# Designing a minibinder against the MPN domain of Rpic_2712

The target is the MPN domain of the UPF0758 protein Rpic_2712 from Ralstonia pickettii.

Target sequence: TFESAQSVKDFLRLTLGHRPHEVFACFFLDVRHRLIAWEELFRGTLTEARVYPREIAKRALHHNAAAVILAHNHPTGNTEPSESDVILTRELCRALAMLDVIVLDHMIVGRNHVYGFLEHGKM

Starting binder sequence: MKIKVKEFQSKDPDITAVVAILASEDENGNPYSPQVETYAIDKDGYAIEHESRTFDTLAEAEKFADDWEREYGAQ

Predicted starting complex, target first:
Amino acid sequence: TFESAQSVKDFLRLTLGHRPHEVFACFFLDVRHRLIAWEELFRGTLTEARVYPREIAKRALHHNAAAVILAHNHPTGNTEPSESDVILTRELCRALAMLDVIVLDHMIVGRNHVYGFLEHGKM
Amino acid sequence: MKIKVKEFQSKDPDITAVVAILASEDENGNPYSPQVETYAIDKDGYAIEHESRTFDTLAEAEKFADDWEREYGAQ
């Protein structure tokens, strides 16, 4: 089982909260929500990177994941989700659900704070 | 599942180091491959290095993380 929401937030803050570019990453989880793998899927260097549902789906199927937790950082440190973040999250939930992969949450990571979609009713 | 993360001062006073271990087991008690994530954070607060490694066992991951901290840590 997942250890605790705070342990996950501490990991995210310390590992993604200091990145100079947007990084989109996933926890891939089994049917009992045990962690199979953590992967950074997209890293911006000098240009914006787009997150495509099919690329996340490919990694979820590779891991035989039953669920995922999505995460990305805002290099500015502001953790308020943008409208684009909300739209992307909904699209990912729909796309992955067709493959029987449940999106459990989406975490937006800043330097000192982590915003959870589920805890704020955005999912 | 176990996530353990540690932040410490590196030997270079301009660099802060972060090491994290992520490990879990499947339904039958067989381990999923443990991961170790390491980061170097510069004086401006940005991560300038990041590596991700997987291991066959938690013990190996823990040894790697301890060795990394010893090699890069100020104390």
């Amino acid at each position: 089982t997942f250890e605790s929401a705070q342990s996950v937030k501490d990991f995210l803050r310390l590992t993604l909260g200091h990145r100079p570019h947007e990084v989109f990453a996933c926890f891939f989880l089994d049917v009992r929500h045990r962690l199979i793998a953590w992967e950074e899927l997209f890293r911006g260097t000098l240009t914006e990177a787009r997150v495509y549902p099919r690329e996340i789906a490919k990694r979820a199927l590779h891991h035989n994941a039953a669920a995922v937790i999505l995460a990305h950082n805002h290099p500015t440190g502001n953790t308020e989700p943008s409208e684009s973040d909300v739209i992307l999250t909904r699209e990912l939930c729909r796309a992955l659900a067709m493959l029987d992969v449940i999106v459990l949450d989406h975490m937006i990571v800043g330097r000192n704070h982590v915003y959870g979609f589920l805890e704020h009713g955005k999912m | 599942m176990k996530i353990k993360v540690k932040e410490f001062q590196s030997k270079d006073p301009d660099i802060t180091a972060v090491v994290a271990i992520l490990a879990s087991e499947d339904e039958n008690g067989n381990p999923y491959s443990p991961q170790v994530e390491t980061y170097a954070i510069d004086k401006d607060g940005y991560a300038i290095e990041h590596e991700s490694r997987t291991f066959d066992t938690l013990a190996e991951a823990e040894k790697f993380a301890d060795d990394w901290e010893r090699e890069y840590g100020a104390q």

All structures and outcomes here are computed predictions, with no binding measurements behind them.

## The first strand and the loops

The first step, I3H in the binder's first strand, is expected to hurt. The original isoleucine rests against target V8 and F11, both on a helix. Histidine turns to target S7 instead, touching it and forming a hydrogen bond, while binder E37 loses contact with target W38. The new polar bond probably cannot repay the hydrophobic packing given up, and the starting design remains the baseline.

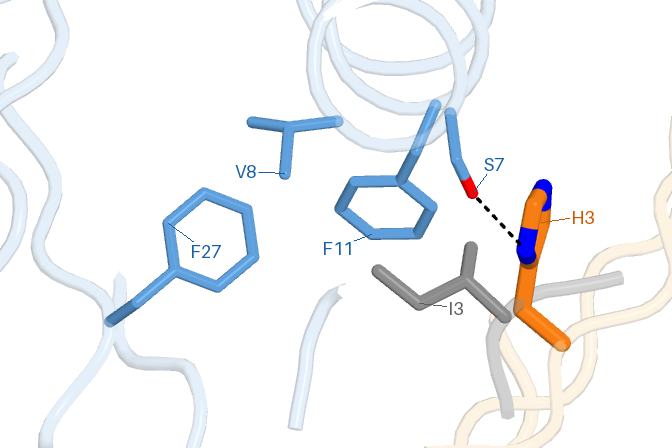
Binder I3H near target S7, V8, F11 and F27, with the old side chain in gray, the new one in orange and target residues in blue. Each close-up shows one of several predicted models, with close polar atoms joined by dashes; some don't hold up in repeat predictions, and the text doesn't count them.

Next comes D44E, in a binder loop, with no appreciable predicted change. Aspartate only grazes target R111, and so does glutamate. Lengthening the acid does not produce a salt bridge, so the baseline keeps D44.

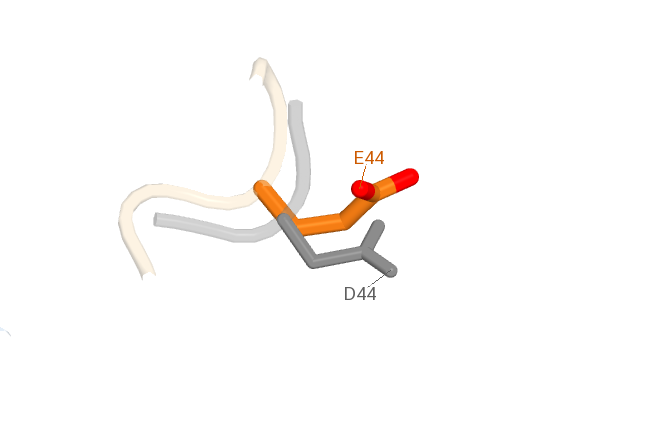
Binder D44E, with no target residue near enough to be drawn.

The loop substitution Y32Q brings a predicted loss. Tyrosine hydrogen-bonds to target D30 and lies against target D30, L35 and I36, whereas glutamine holds no stable contact. Elsewhere, binder M1 picks up target F27 and binder S24 picks up target R34, but not to any net benefit. Tyrosine likely suits this spot because it combines a broad ring for packing with a hydroxyl for bonding.

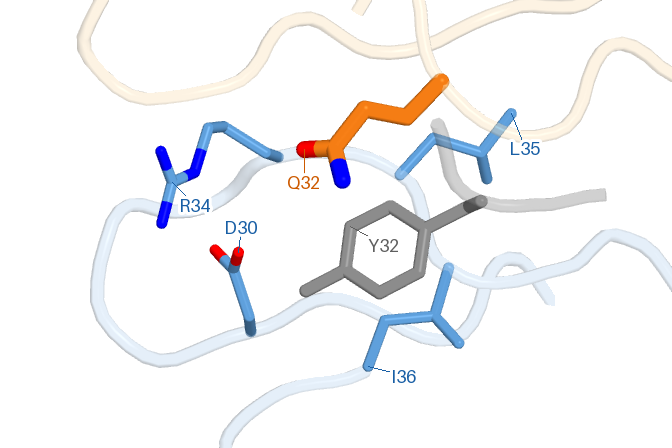
Binder Y32Q beside target D30, R34, L35 and I36.

A47S, in another binder loop, is expected to help. Alanine touches target H18 and shares a backbone hydrogen bond with it, while serine sits against target R19 instead. Distant contacts change too: binder M1 reaches target F27, binder S24 trades packing on target L35 for a hydrogen bond to its backbone, and binder Y32 moves from target D30 to R34. A small polar side chain is plausible beside an arginine, but the benefit may come from this wider resettling. S47 joins the baseline.

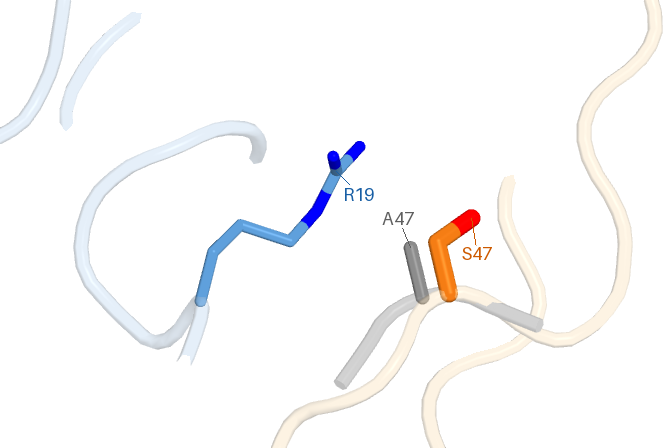
Binder A47S by target R19, with the old binder laid onto the new pose.

## The strands over the target's helix

With L22P, in the binder's second strand, the prediction is a loss. Leucine spans target F11 and L35; proline keeps F11 but exchanges L35 for W38. The pose shifts, giving binder M1 and I3 new contacts while separating binder V5, Y32 and E37 from target D10, R34 and F11, respectively. Proline lacks a backbone NH and fits poorly within strands, which may compound the loss of leucine's reach.

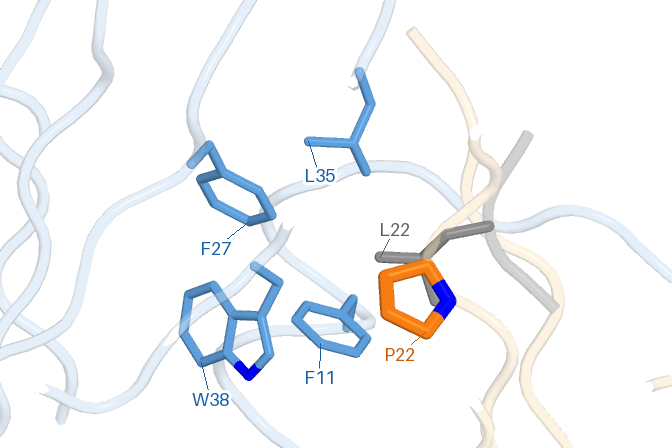
Binder L22P among target F11, F27, L35 and W38.

A23E, in the loop just after that strand, is expected to hurt. Alanine only brushes target F2, and glutamate finds no lasting partner. Binder Y32 swings back from target R34 to D30, and binder S24 regains its packing on target L35. Meanwhile, binder V5 leaves target D10 and binder Y39 loses a hydrogen bond to target W38. The cost seems indirect, perhaps from accommodating a larger, charged side chain.

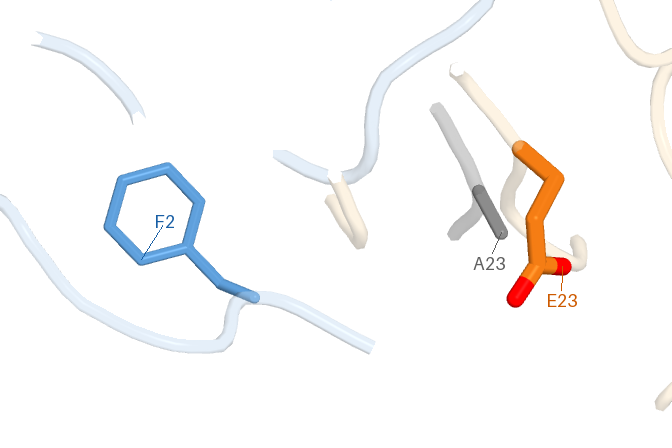
Binder A23E near target F2.

Back in the first strand, I3P gives a predicted loss. In the current baseline, isoleucine contacts target S7, V8, F11 and F27. Proline retains all but F27, and the pose shifts: binder V5 leaves target D10 for a backbone hydrogen bond with target E3 and contact with target A5, binder K6 meets target F2, and binder E7 comes off target L14. Both shorter reach and a constrained backbone could contribute.

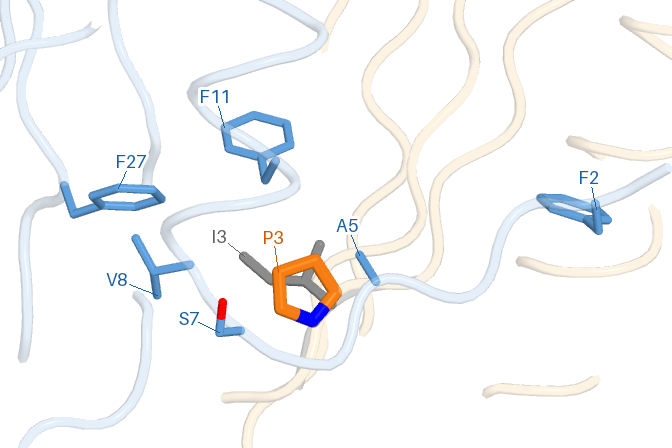
Binder I3P with target F2, A5, S7, V8, F11 and F27.

I3W, at the same position, is expected to hurt badly. Tryptophan touches the same target residues as isoleucine and adds a backbone hydrogen bond with target E3, but binder M1 loses target F27 and binder V5 loses target D10. The bulky ring may displace its neighbours, although the contacts do not fully explain so large a loss. Taken with histidine and proline, this suggests a site that prefers a moderately sized, branched aliphatic group.

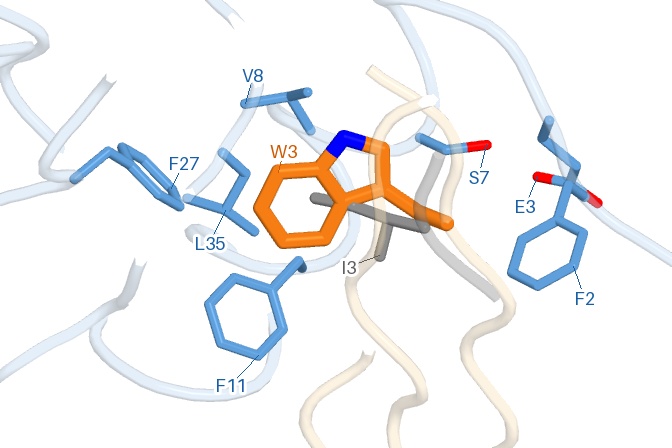
Binder I3W amid target F2, E3, S7, V8, F11, F27 and L35.

Further along the strand, V5L leaves the prediction about level. Valine and leucine both lie against target D10, F11 and L14. There appears to be room for the extra carbon but no reward for it, and the baseline retains valine.

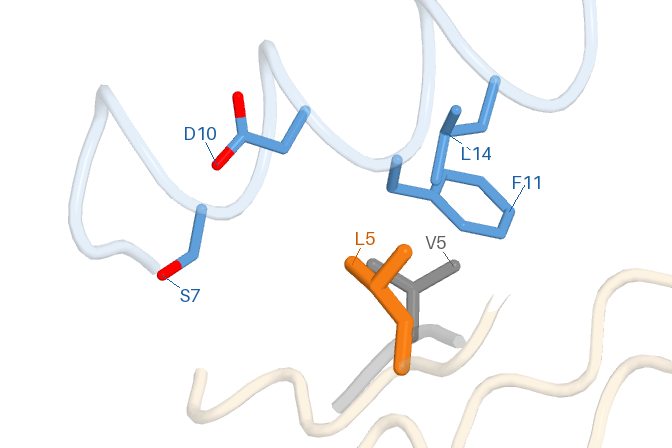
Binder V5L facing target S7, D10, F11 and L14.

## The sheet around target F11, L14 and W38

E37R, in the binder's third strand, produces a large predicted loss. Glutamate lies against target F11 and W38 in the baseline; with arginine, no reliable binding pose emerges. In the starting design E37 is close to the like charge of target E40, so a positive residue might look attractive. That simple electrostatic argument fails here, and without a dependable structure the cause stays uncertain.

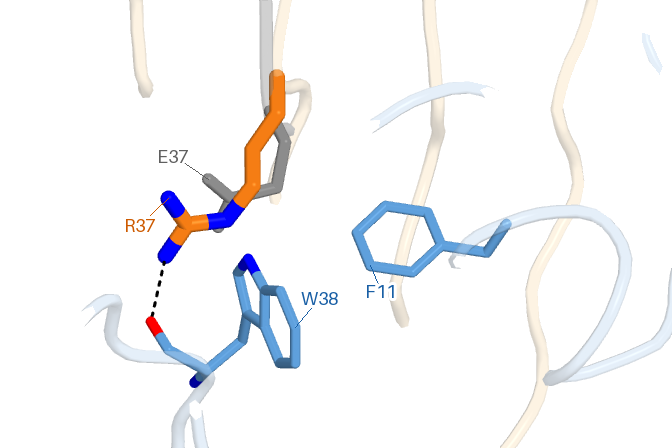
Binder E37R near target F11 and W38.

The first-strand substitution E7I is expected to hurt severely. Both side chains touch target L14, and the only contact lost is between binder V5 and target D10. That does little to explain the size of the effect. Placing a hydrophobic residue opposite a leucine is evidently no guarantee of a predicted gain.

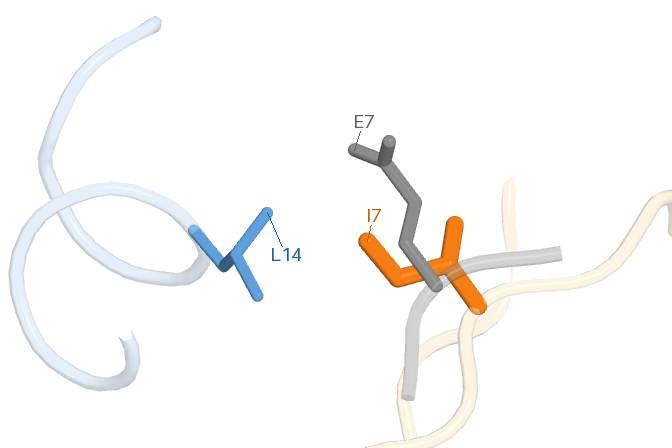
Binder E7I opposite target L14.

For L22V, in the second strand, a loss is predicted. Valine still touches target L35 but no longer reaches F11. New contacts appear, including a backbone hydrogen bond from binder I3 to target Q6 and packing of binder K6 and V19 on target F2, yet they do not compensate. Valine suits strands well, so this result and the proline one together suggest that leucine's ability to bridge target F11 and L35 matters.

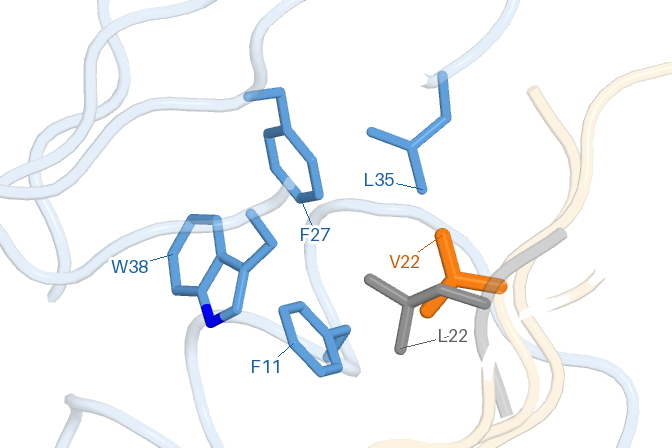
Binder L22V among target F11, F27, L35 and W38.

Y39S, in the third strand, comes out roughly neutral in the prediction. Tyrosine rests on target T15 and hydrogen-bonds to target W38 and E40, while serine merely skims target L14. The pose shifts, with binder E37 moving from target W38 toward T15 and E40, and binder S24 bonding to the backbone of target I36. Binder V5 and Y32 each give up a contact. Tyrosine's hydrogen bonds seem dispensable, though the rearrangement may mask their value. The baseline is unchanged.

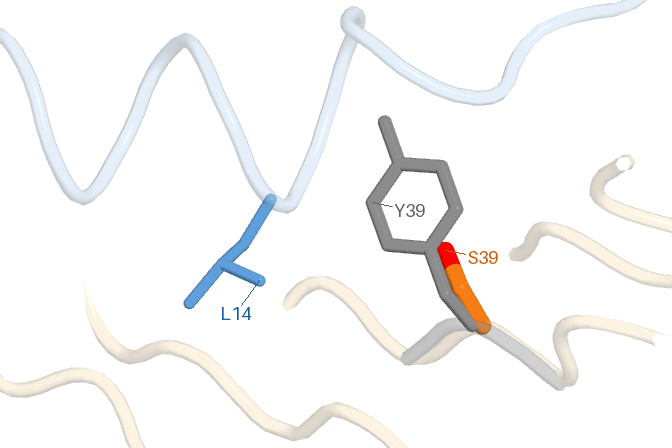
Binder Y39S near target L14, with the old binder laid onto the new pose.

## The rim and the strands beside it

K2E, in the binder's N-terminal loop, yields a predicted gain. Lysine and glutamate both lie against target F2, and no other contact changes, so the contacts leave the improvement unexplained. The nearby target E3 is itself acidic, which argues against simple local charge pairing. E2 is carried forward alongside S47.

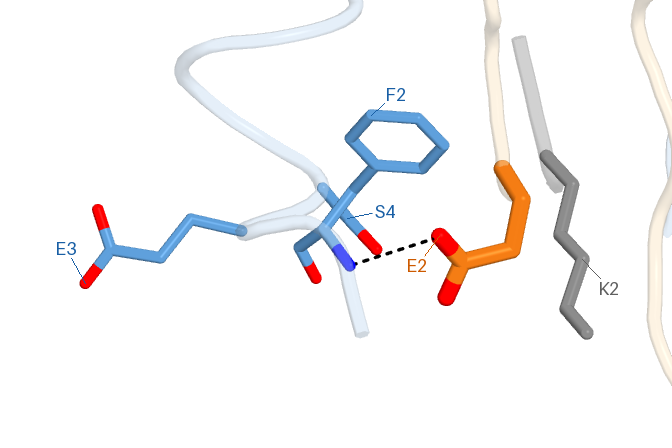
Binder K2E beside target F2, E3 and S4.

Another charge reversal, E25R in a binder loop, makes little predicted difference. Either residue has only glancing contact with target R34. The position is probably too exposed and peripheral for its charge to count, and E25 stays.

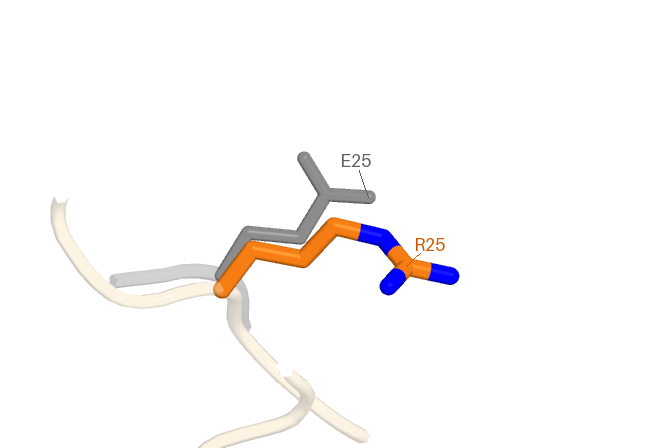
Binder E25R, with no target residue within drawing range.

E37T, in the third strand, is expected to hurt greatly. The baseline glutamate contacts target F11 and W38, but the threonine variant cannot be placed on the target with confidence. A long positive residue and a short neutral one have now both had this effect. Glutamate may help define the pose through its length, its charge or both.

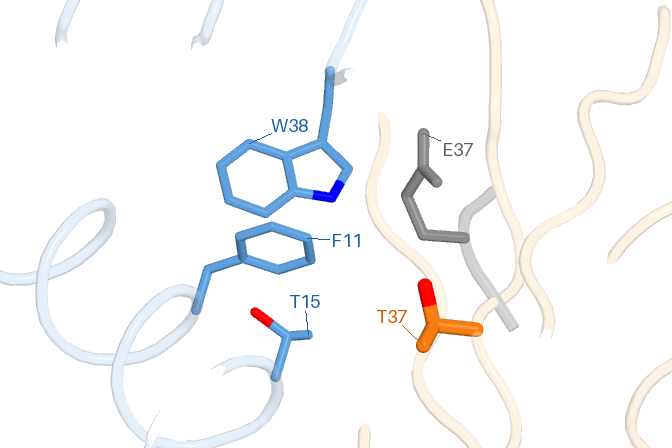
Binder E37T near target F11, T15 and W38.

In the loop after that strand, G45N registers a predicted loss. Glycine only lightly touches target H18, R19 and P20. Asparagine packs against H18 and hydrogen-bonds to its backbone, and binder V18 gains contact with target L14. These additions do not explain a loss. One possibility is that the loop needs glycine's backbone freedom or small size.

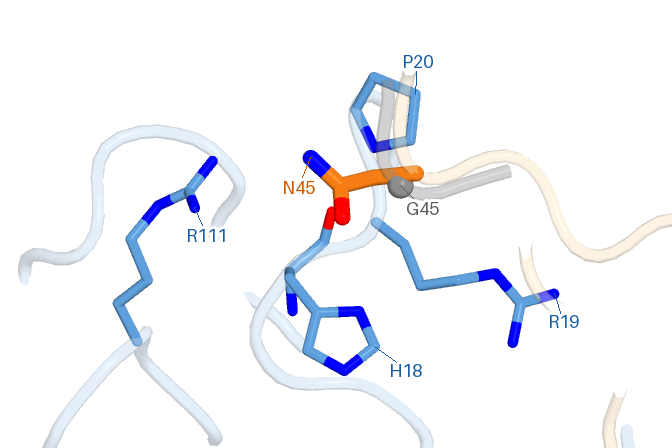
Binder G45N by target H18, R19, P20 and R111.

Y39I, in the third strand, is expected to help. Isoleucine keeps tyrosine's packing on target T15 while dropping its contact with target E40 and its hydrogen bonds to W38 and E40. Binder E2, V18 and L22 gain contacts with target L35, L14 and W38, respectively; binder M1 leaves target F27 and L35, and binder V5 leaves target D10. Since serine is neutral here, removing the ring alone seems insufficient. A compact, strand-favoring hydrophobe may preserve the T15 contact while letting the sheet settle better. I39 enters the baseline.

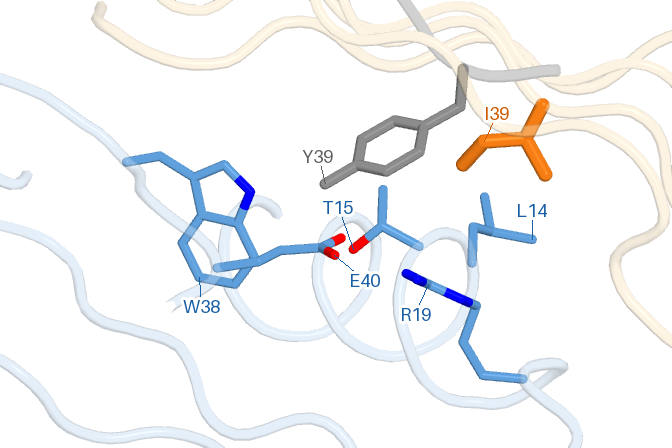
Binder Y39I with target L14, T15, R19, W38 and E40.

V18P, in the second strand, leads to a predicted loss. Valine and proline both touch target L14, so the contacts offer no explanation. Disruption of the strand's backbone is a reasonable guess, and valine is kept.

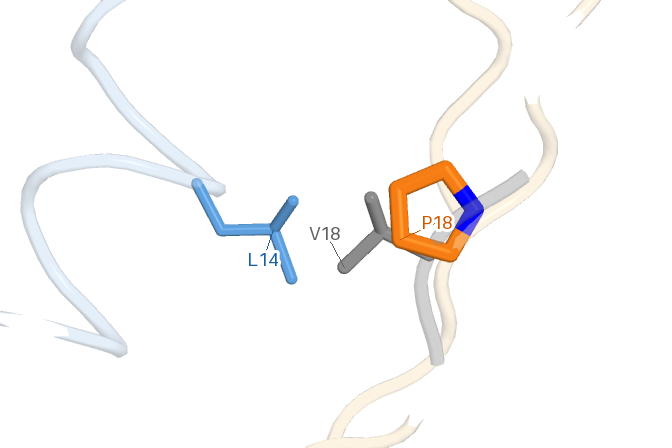
Binder V18P against target L14.

## What the target wants from a binder

The best design carries K2E, A47S and Y39I. It shows a large predicted gain over the start, and its interface is modelled with confidence.

Final binder sequence: MEIKVKEFQSKDPDITAVVAILASEDENGNPYSPQVETIAIDKDGYSIEHESRTFDTLAEAEKFADDWEREYGAQ

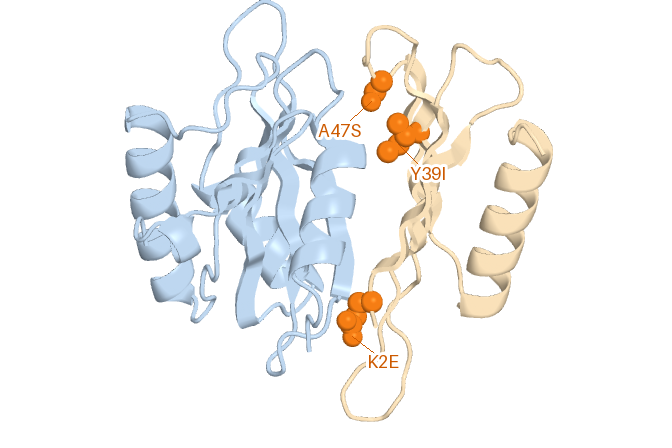
The whole final complex, with the target in pale blue, the binder in pale orange and the side chains that differ from the start as orange spheres.

The predictions favor a sheet that covers target F11 and its hydrophobic neighbours with well-fitted aliphatic side chains. In the final model, binder I3 meets target F2, F11 and F27, binder A20 rests on F11, and binder L22 bridges F11, L35 and W38. Isoleucine at binder position 3 and leucine at 22 outperform every alternative tried. Binder V18 lies on target L14, and at binder position 39 isoleucine is preferred over tyrosine or serine against target T15.

Around this core, the predictions favor keeping binder E7 by target L14 and binder E37 by target F11, even though E37 sits near target E40. Binder Y32 offers a ring and hydroxyl to target D30 and I36, while binder Q35, never varied, bonds to the backbone of target W38. Along target H18, R19, P20 and R111, the binder loop does best with glycine at 45 and serine at 47, and in the final model both make backbone hydrogen bonds with H18. Glutamate is favored over lysine at binder position 2, for unclear reasons. Binder positions 5, 25 and 44 tolerate the substitutions tried.

The predictions argue against proline in the contacting strands, rings at binder position 3, a shorter side chain at 22, glutamate at 23, and the tested replacements of binder E7, Y32, E37 and G45. They also caution against trusting an added hydrogen bond: several variants gain one and are still expected to bind less well.